# Mutating a minibinder against a BglG family antiterminator

The target is a bacterial BglG family transcriptional antiterminator.

Target sequence: MVKNKTGVSLPEDEAGFIALHIVNAELNEEMPNIINITKVMQEILSIVKYHFKIEFSEESLHYYRFVTHLKFFAQRLFNGTHMESQDDFLLDTVKEKYHRTYECTKKIQTYIEREYEHKLTSDELLYLTIHIERVVKQA

Starting binder sequence: MSKVEEAVDELSKNPSPRTDYIAVLLEVYEDHKNDASEETLQRILSHLRNATKSEGEFEKYLKALQ

Backbone model:
């Protein structure tokens, strides 16, 4: 376990950071945005890790897909090209079935709204919830 | 491996926002197929159709759900 005094959780393995860095190196972005994208992805992964008390399997296809989704989510966050939601139906449907995971998604929502003043749309909440459910089910 | 798991694995070989969305929809359908209303299932399929590029691609995934 590695944490600094600011409460920010640092990944213990370099493979996780290397994988995030490789994914983000494919972005056509300015360097400050790449750093911000990486920071958001790291914090979301940390929230999930501690909410479920798990270690991610970095060789897992589900982990790689979750990280890829987080990359696109963070890219949209900093580029201002947010997902539009057509309705809340699917999110309302999954809230009950994936309640524990949806509670984790709400912690992520609180972090994003506090730090970046973006209110997550229903589709953004849905995709986070489903992707987290998939990766934690495999862990 | 189920047909859904095979489809999701294939989608993972070339990841993109579109293939990620399709994979999510396939898993949501599979997880709910035995306890969700027909209306809910049809709404999931509507989202799947909108995410695919052609009726042929949609039918491929529909077959995986059967």
């Amino acid at each position: 376990m590695v944490k600094n005094k600011t409460g920010v959780s640092l990944p213990e393995d370099e493979a996780g950071f290397i994988a995030l860095h490789i994914v983000n190196a494919e972005l056509n972005e300015e360097m400050p945005n790449i750093i911000n994208i990486t920071k958001v992805m790291q914090e979301i992964l940390s929230i999930v890790k501690y909410h479920f008390k798990i270690e991610f399997s970095e060789e897992s296809l589900h982990y790689y897909r979750f990280v890829t989704h987080l990359k696109f989510f963070a890219q949209r966050l900093f580029n201002g090209t947010h997902m539009e939601s057509q309705d809340d139906f699917l999110l309302d449907t999954v809230k009950e079935k994936y309640h524990r995971t949806y509670e984790c998604t709400k912690k992520i929502q609180t972090y994003i709204e506090r730090e970046y003043e973006h209110k997550l749309t229903s589709d953004e909440l849905l995709y986070l919830t489903i992707h987290i459910e998939r990766v934690v089910k495999q862990a | 491996m189920s047909k859904v798991e095979e489809a999701v694995d294939e989608l993972s070989k070339n990841p993109s926002p579109r293939t990620d969305y399709i994979a999510v929809l396939l898993e949501v359908y599979e997880d709910h197929k035995n306890d969700a209303s027909e209306e809910t299932l049809q709404r999931i399929l509507s989202h799947l159709r909108n995410a695919t590029k052609s009726e042929g691609e949609f039918e491929k995934y529909l077959k995986a759900l059967q």

All structures and outcomes here come from computational prediction rather than measurement, so real binding may differ.

## Asp31Ile

Asp31Ile leaves predicted affinity essentially unchanged. Asp31, in the binder's second helix, forms a hydrogen bond with target Tyr98 and a backbone hydrogen bond with target Lys97. Isoleucine loses both but still rests against Tyr98, which now hydrogen-bonds to binder Glu27, perhaps in compensation. The starting design remains the parent.

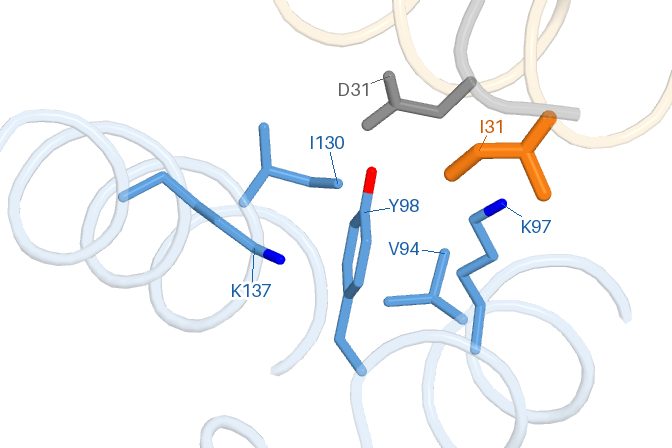
Asp31Ile near target Lys97 and Tyr98, with the old side chain gray, the new one orange and target residues blue. Only one of the repeated predictions is pictured each time, with dashes for its possible hydrogen bonds; the text counts only contacts that most of the models share.

## Asp20Gln/Glu27Asp

The modelled interaction gets stronger with Asp20Gln/Glu27Asp, both in helix 2. Asp20 hydrogen-bonds to target His69 and His131, whereas glutamine only brushes Phe72, Arg76 and Tyr127. The shorter Asp27 keeps the salt bridge to target Arg134, adds a backbone hydrogen bond with it and contacts Ile130. The binder also shifts on the target, and neither mutation can be credited alone. This mutant becomes the parent.

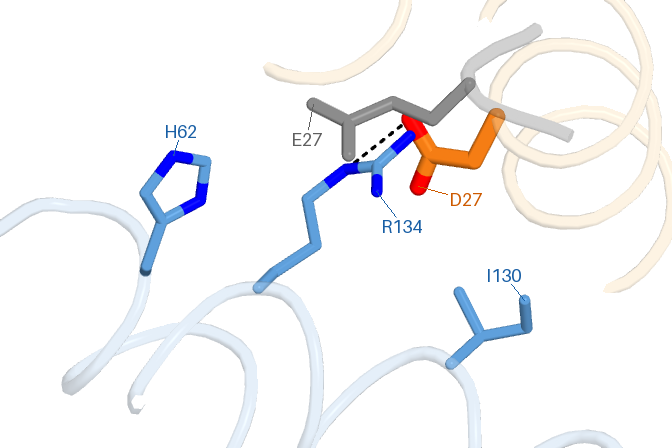
Glu27Asp beside target His62, Ile130 and Arg134.

## Asp9His/Arg43Met

The Asp9His/Arg43Met mutant is far less likely to bind, by the model, and is dropped. In the parent, Asp9 in helix 1 grazes target Leu61 and Arg65, while Arg43 in helix 3 lies against target Phe89. The mutant cannot be placed reliably, so contacts do not reveal which change is responsible.

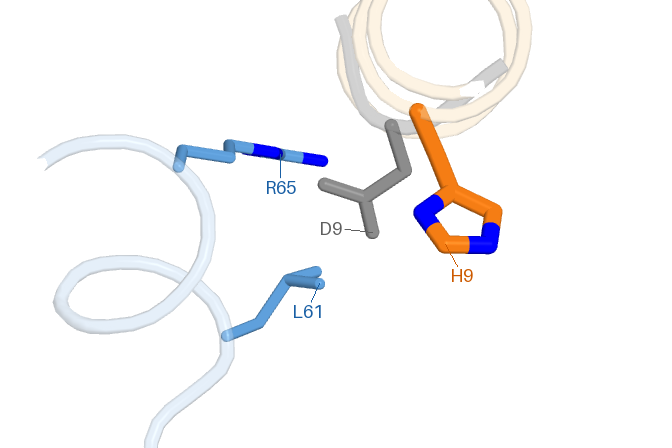
Asp9His with target Leu61 and Arg65.

## Pro15Ala

Predicted affinity decreases sharply with Pro15Ala, so proline stays. It sits in the loop between the binder's first two helices, against target Phe72. With alanine, the complex has no dependable predicted arrangement. Because proline restricts the backbone, it may shape this loop as well as supply a nonpolar contact.

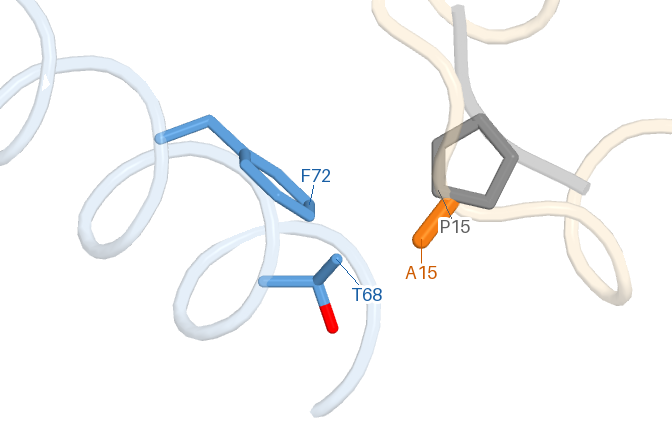
Pro15Ala near target Thr68 and Phe72.

## Thr40Tyr

Thr40Tyr is expected to hurt greatly and is not kept. Thr40, in helix 3, makes only glancing contact with target Phe89 and Thr93, and the mutant's placement is uncertain. There may be no room for an aromatic ring: a light contact need not mean an empty pocket.

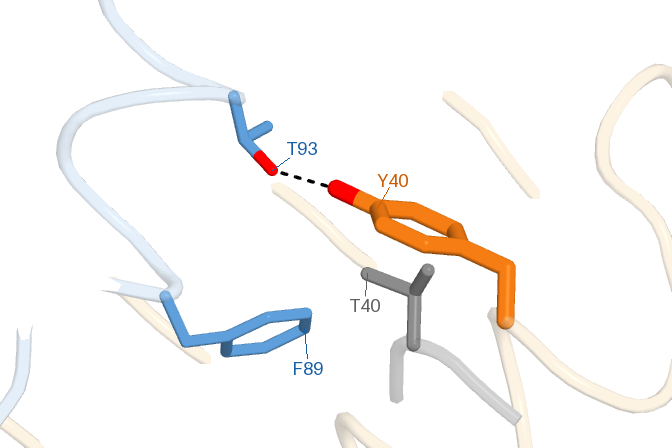
Thr40Tyr beside target Phe89 and Thr93.

## Asp27Tyr

With Asp27Tyr, predicted affinity increases, giving a new parent. Tyrosine gives up the salt bridge and backbone hydrogen bond with target Arg134, but stays against Ile130 and Arg134 and hydrogen-bonds to Arg65. Binder Glu5 also gains a salt bridge to target Arg65, and binder His47 meets target Leu90. Reach and packing may matter more at position 27 than negative charge.

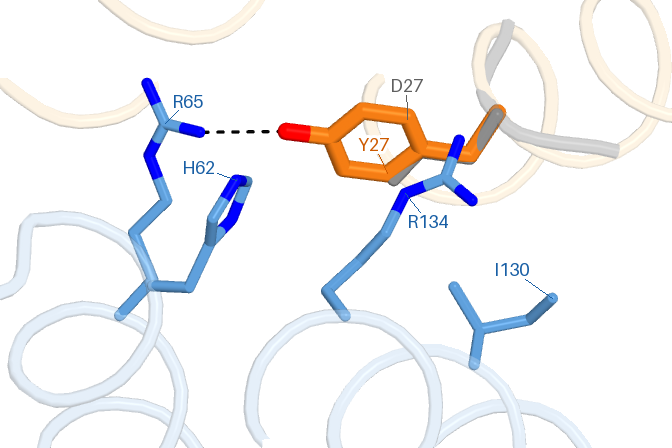
Asp27Tyr among target Arg65, Ile130 and Arg134.

## Gln20Tyr/His47Leu

Gln20Tyr/His47Leu makes the modelled interaction much weaker, and the parent stands. Tyr20 keeps glutamine's contact with target Phe72 and adds His69 and Tyr127. Leu47, in helix 3, touches target Phe89 and Leu90 as histidine does. However, binder Val8, Tyr21 and Asp31 lose packing against target Arg65, Tyr127 and Lys97, respectively. The new ring may disturb the surrounding fit, though His47Leu could also be responsible.

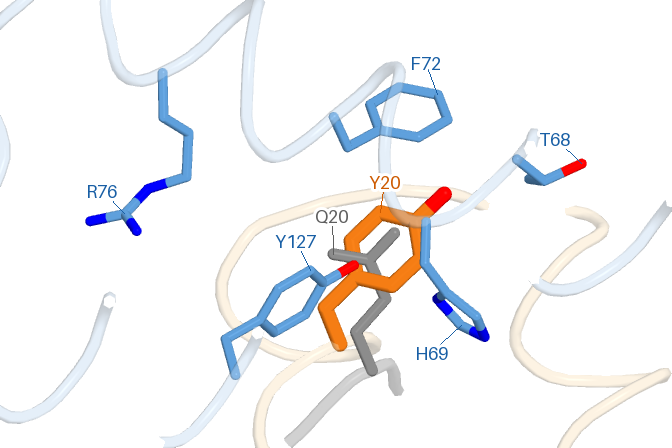
Gln20Tyr with target His69, Phe72 and Tyr127.

## Gln20Phe/Asp35Ser

By the model, Gln20Phe/Asp35Ser is much less likely to bind, and it is set aside. No trustworthy complex emerges, so any explanation rests on the parent. Phenylalanine again puts a large ring near target Phe72, while serine cannot make the salt bridge that joins the binder's loop residue Asp35 to target Lys97. Either could be costly.

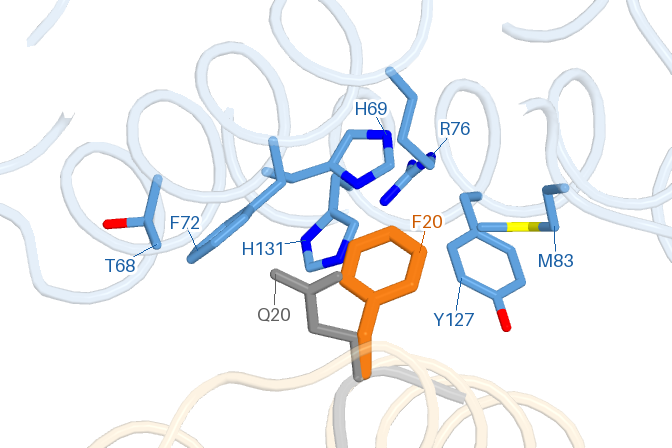
Gln20Phe overlaid on the parent's pose, near target His69, Phe72 and Tyr127.

## Leu25Ile/His32Arg

Leu25Ile/His32Arg is expected to help, and both helix 2 mutations carry forward. Position 25 contacts target Leu90 either way. Arg32 retains histidine's hydrogen bond to the backbone of target Thr93, but loses its packing and brings a positive charge close to Lys97. These local changes do not explain the gain. New contacts elsewhere might, including a hydrogen bond from binder Gln20 to target Arg76 and packing of binder Ile44 against target Leu90.

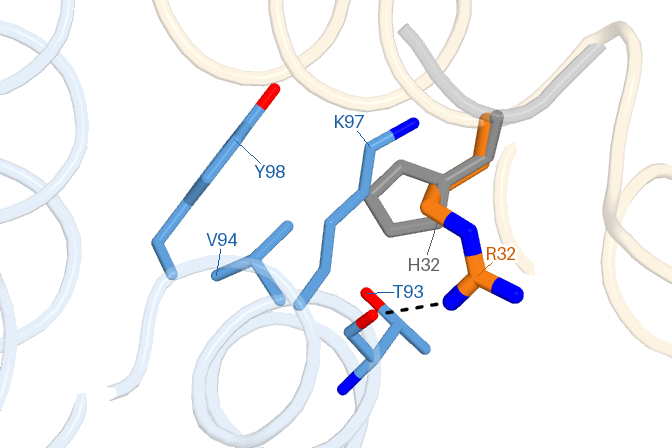
His32Arg beside target Thr93, Val94 and Lys97.

## Tyr21Arg/Arg32His

Predicted affinity holds about level with Tyr21Arg/Arg32His, so the parent is retained. In helix 2, Arg21 trades tyrosine's contact with target Leu90 for a salt bridge to Asp123, while still touching Tyr127. His32 restores packing against target Thr93 and Lys97 and removes the close like charges. Both changes look reasonable, yet together they bring no clear benefit.

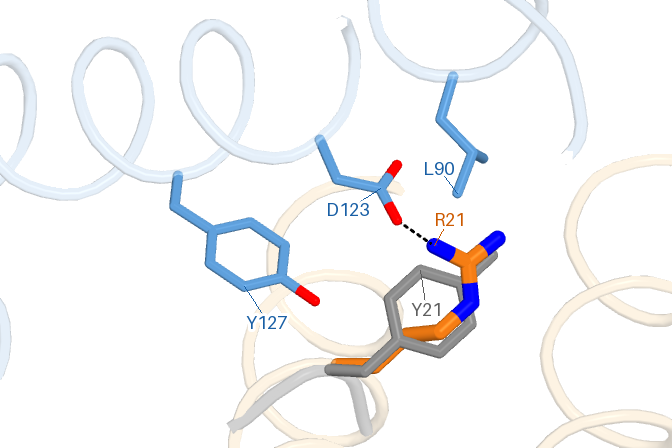
Tyr21Arg among target Leu90, Asp123 and Tyr127.

## Gln20Val

The Gln20Val mutant is about as likely to bind as the parent, by the model, and is not adopted. Valine cannot make glutamine's hydrogen bond to target Arg76, and instead nestles against Phe72 and Tyr127. A compact nonpolar contact apparently substitutes for the polar one.

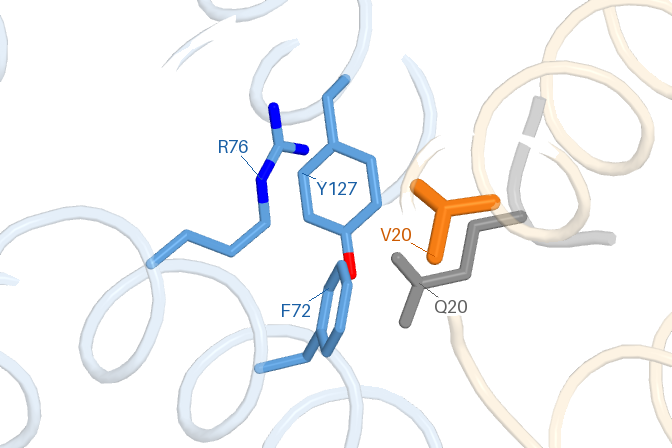
Gln20Val with target Phe72, Arg76 and Tyr127.

## Arg32Leu

The modelled interaction gets weaker with Arg32Leu, so arginine stays. Leucine removes the like charge near target Lys97 and rests against it and Thr93, but loses the hydrogen bond to Thr93's backbone. Hydrogen bonds from binder Gln20 and Asp31 to target Arg76 and Lys97 also disappear. Relieving repulsion seems insufficient when polar contacts are lost with it.

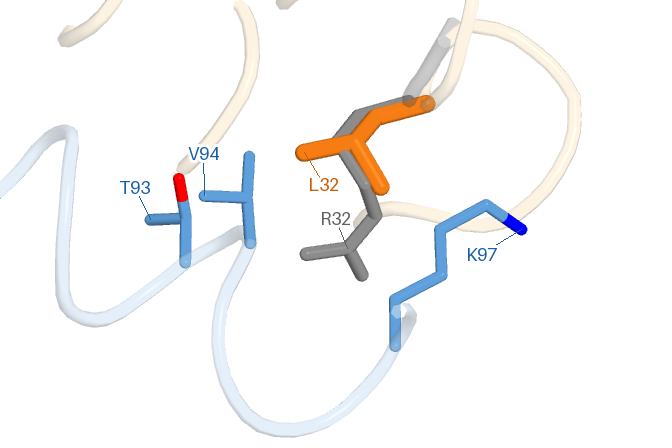
Arg32Leu near target Thr93, Val94 and Lys97.

## Tyr27Gln

Tyr27Gln is expected to make little difference, and tyrosine is kept. Glutamine preserves the packing against target Ile130 and Arg134, and hydrogen-bonds to Arg134 instead of Arg65. An aromatic ring therefore seems optional here, given another long side chain that can pack and hydrogen-bond.

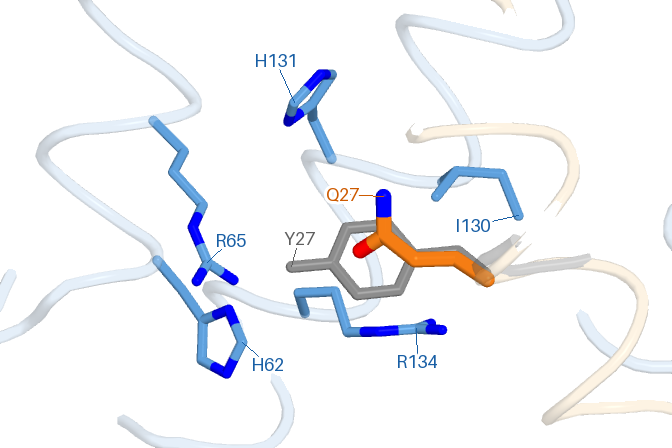
Tyr27Gln beside target Arg65, Ile130 and Arg134.

## Gln20Glu

Gln20Glu leaves the modelled interaction about as strong as before, and the parent is unchanged. Glutamate turns the hydrogen bond with target Arg76 into a salt bridge, hydrogen-bonds to His69 and touches Tyr127. The cost of stripping water from a charged group may offset these additions.

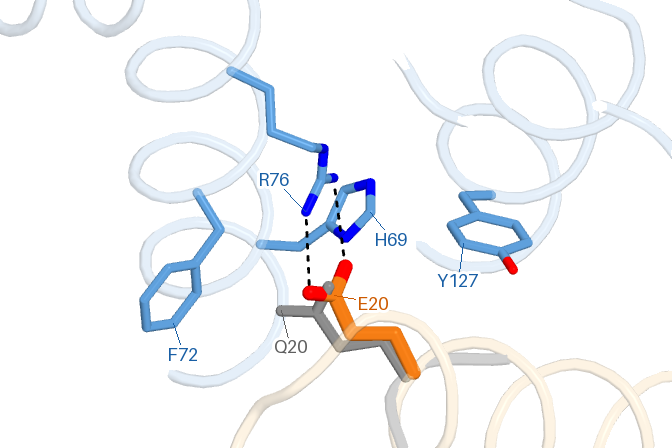
Gln20Glu among target His69, Arg76 and Tyr127.

## Arg32Glu

Arg32Glu increases predicted affinity, and this mutant becomes the parent. Glutamate loses the hydrogen bond to the backbone of target Thr93, but lies against that residue and forms a salt bridge with Lys97. Since neutral leucine is predicted to hurt, the gain probably comes from creating an attraction rather than just removing a repulsion. Binder Ser12 and Gln20 also gain contact with target Phe72.

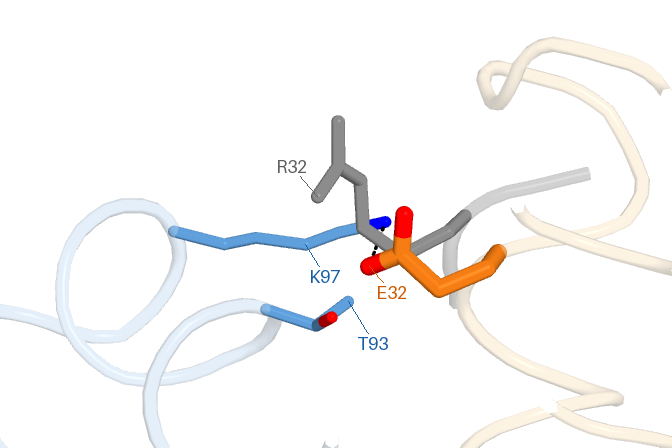
Arg32Glu with target Thr93 and Lys97.

## Pro15Met/Val24Thr

Pro15Met/Val24Thr is expected to hurt and is discarded. Met15 keeps the loop's contact with target Phe72 and adds His69, but lacks proline's rigidity. In helix 2, Val24 sits against target Leu126, Tyr127 and Ile130, and the similarly sized threonine loses Tyr127. A looser loop or a hydroxyl on this nonpolar patch could each explain the result.

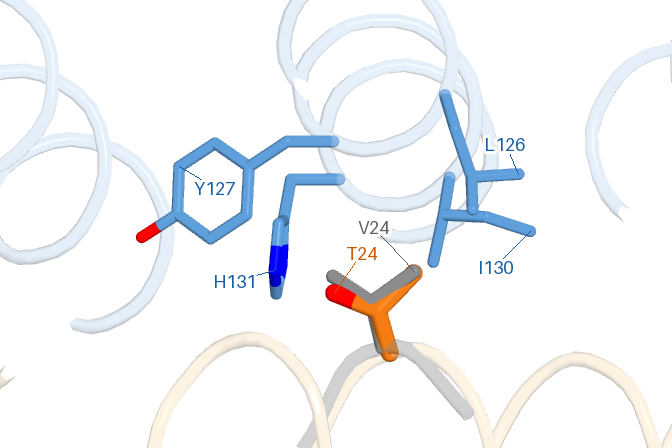
Val24Thr near target Leu126, Tyr127 and Ile130.

## Val24Asp/Arg43Lys

With Val24Asp/Arg43Lys, predicted affinity decreases, so the parent stays. Asp24 still touches target Leu126 and Tyr127 but loses Ile130, whereas Lys43 preserves arginine's charge and its contact with target Phe89. Placing a carboxylate on a nonpolar surface is the likelier cause, although neither mutation is tested alone.

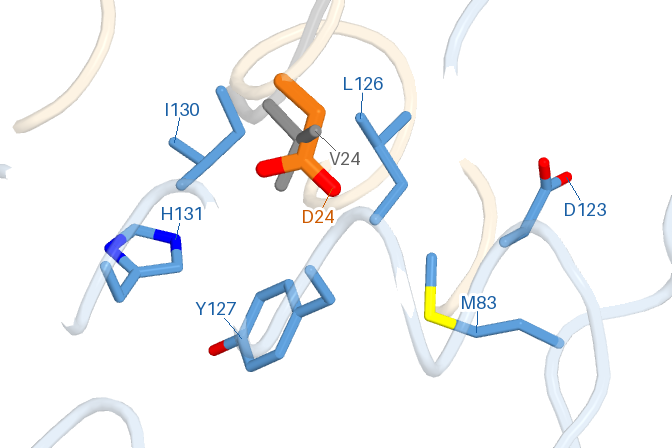
Val24Asp beside target Leu126, Tyr127 and Ile130.

## The final design and what the predictions favor

The best design carries Asp20Gln/Leu25Ile/Glu27Tyr/His32Glu relative to the start. By the model, it is far more likely to bind than the starting design, and its interface is confidently predicted.

Final binder sequence: MSKVEEAVDELSKNPSPRTQYIAVILYVYEDEKNDASEETLQRILSHLRNATKSEGEFEKYLKALQ

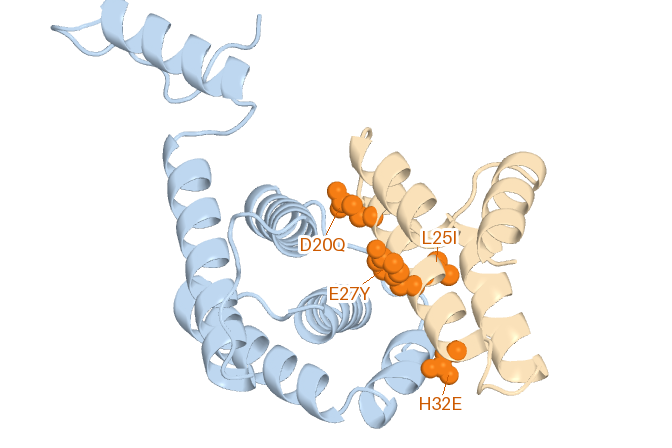
The final complex, with the target pale blue, the binder pale orange and side chains that differ from the start as orange spheres.

Helix 2 carries most of the interface. The predictions favor a small nonpolar residue such as valine at binder position 24, facing target Leu126, Tyr127 and Ile130, with binder Tyr21 and Val28 extending the packing. Position 27 suits tyrosine or glutamine against target Ile130 and Arg134. Position 32 does best with glutamate, which joins binder Asp31 and Asp35 around target Lys97. Position 20 accepts glutamine, valine or glutamate about equally.

Outside that helix, the predictions favor keeping binder Pro15 against target Phe72 and the small threonine at position 40. Binder Asp9 pairs with target Arg65, while binder Arg43, Ile44 and His47 cover target Phe89 and Leu90.

Single mutants argue against alanine at binder position 15, leucine at 32 and tyrosine at 40. Aromatic rings at 20, polar or charged residues at 24, and replacing Asp9, Asp35, Arg43 or His47 also look unfavorable in the predictions, though that evidence comes only from double mutants.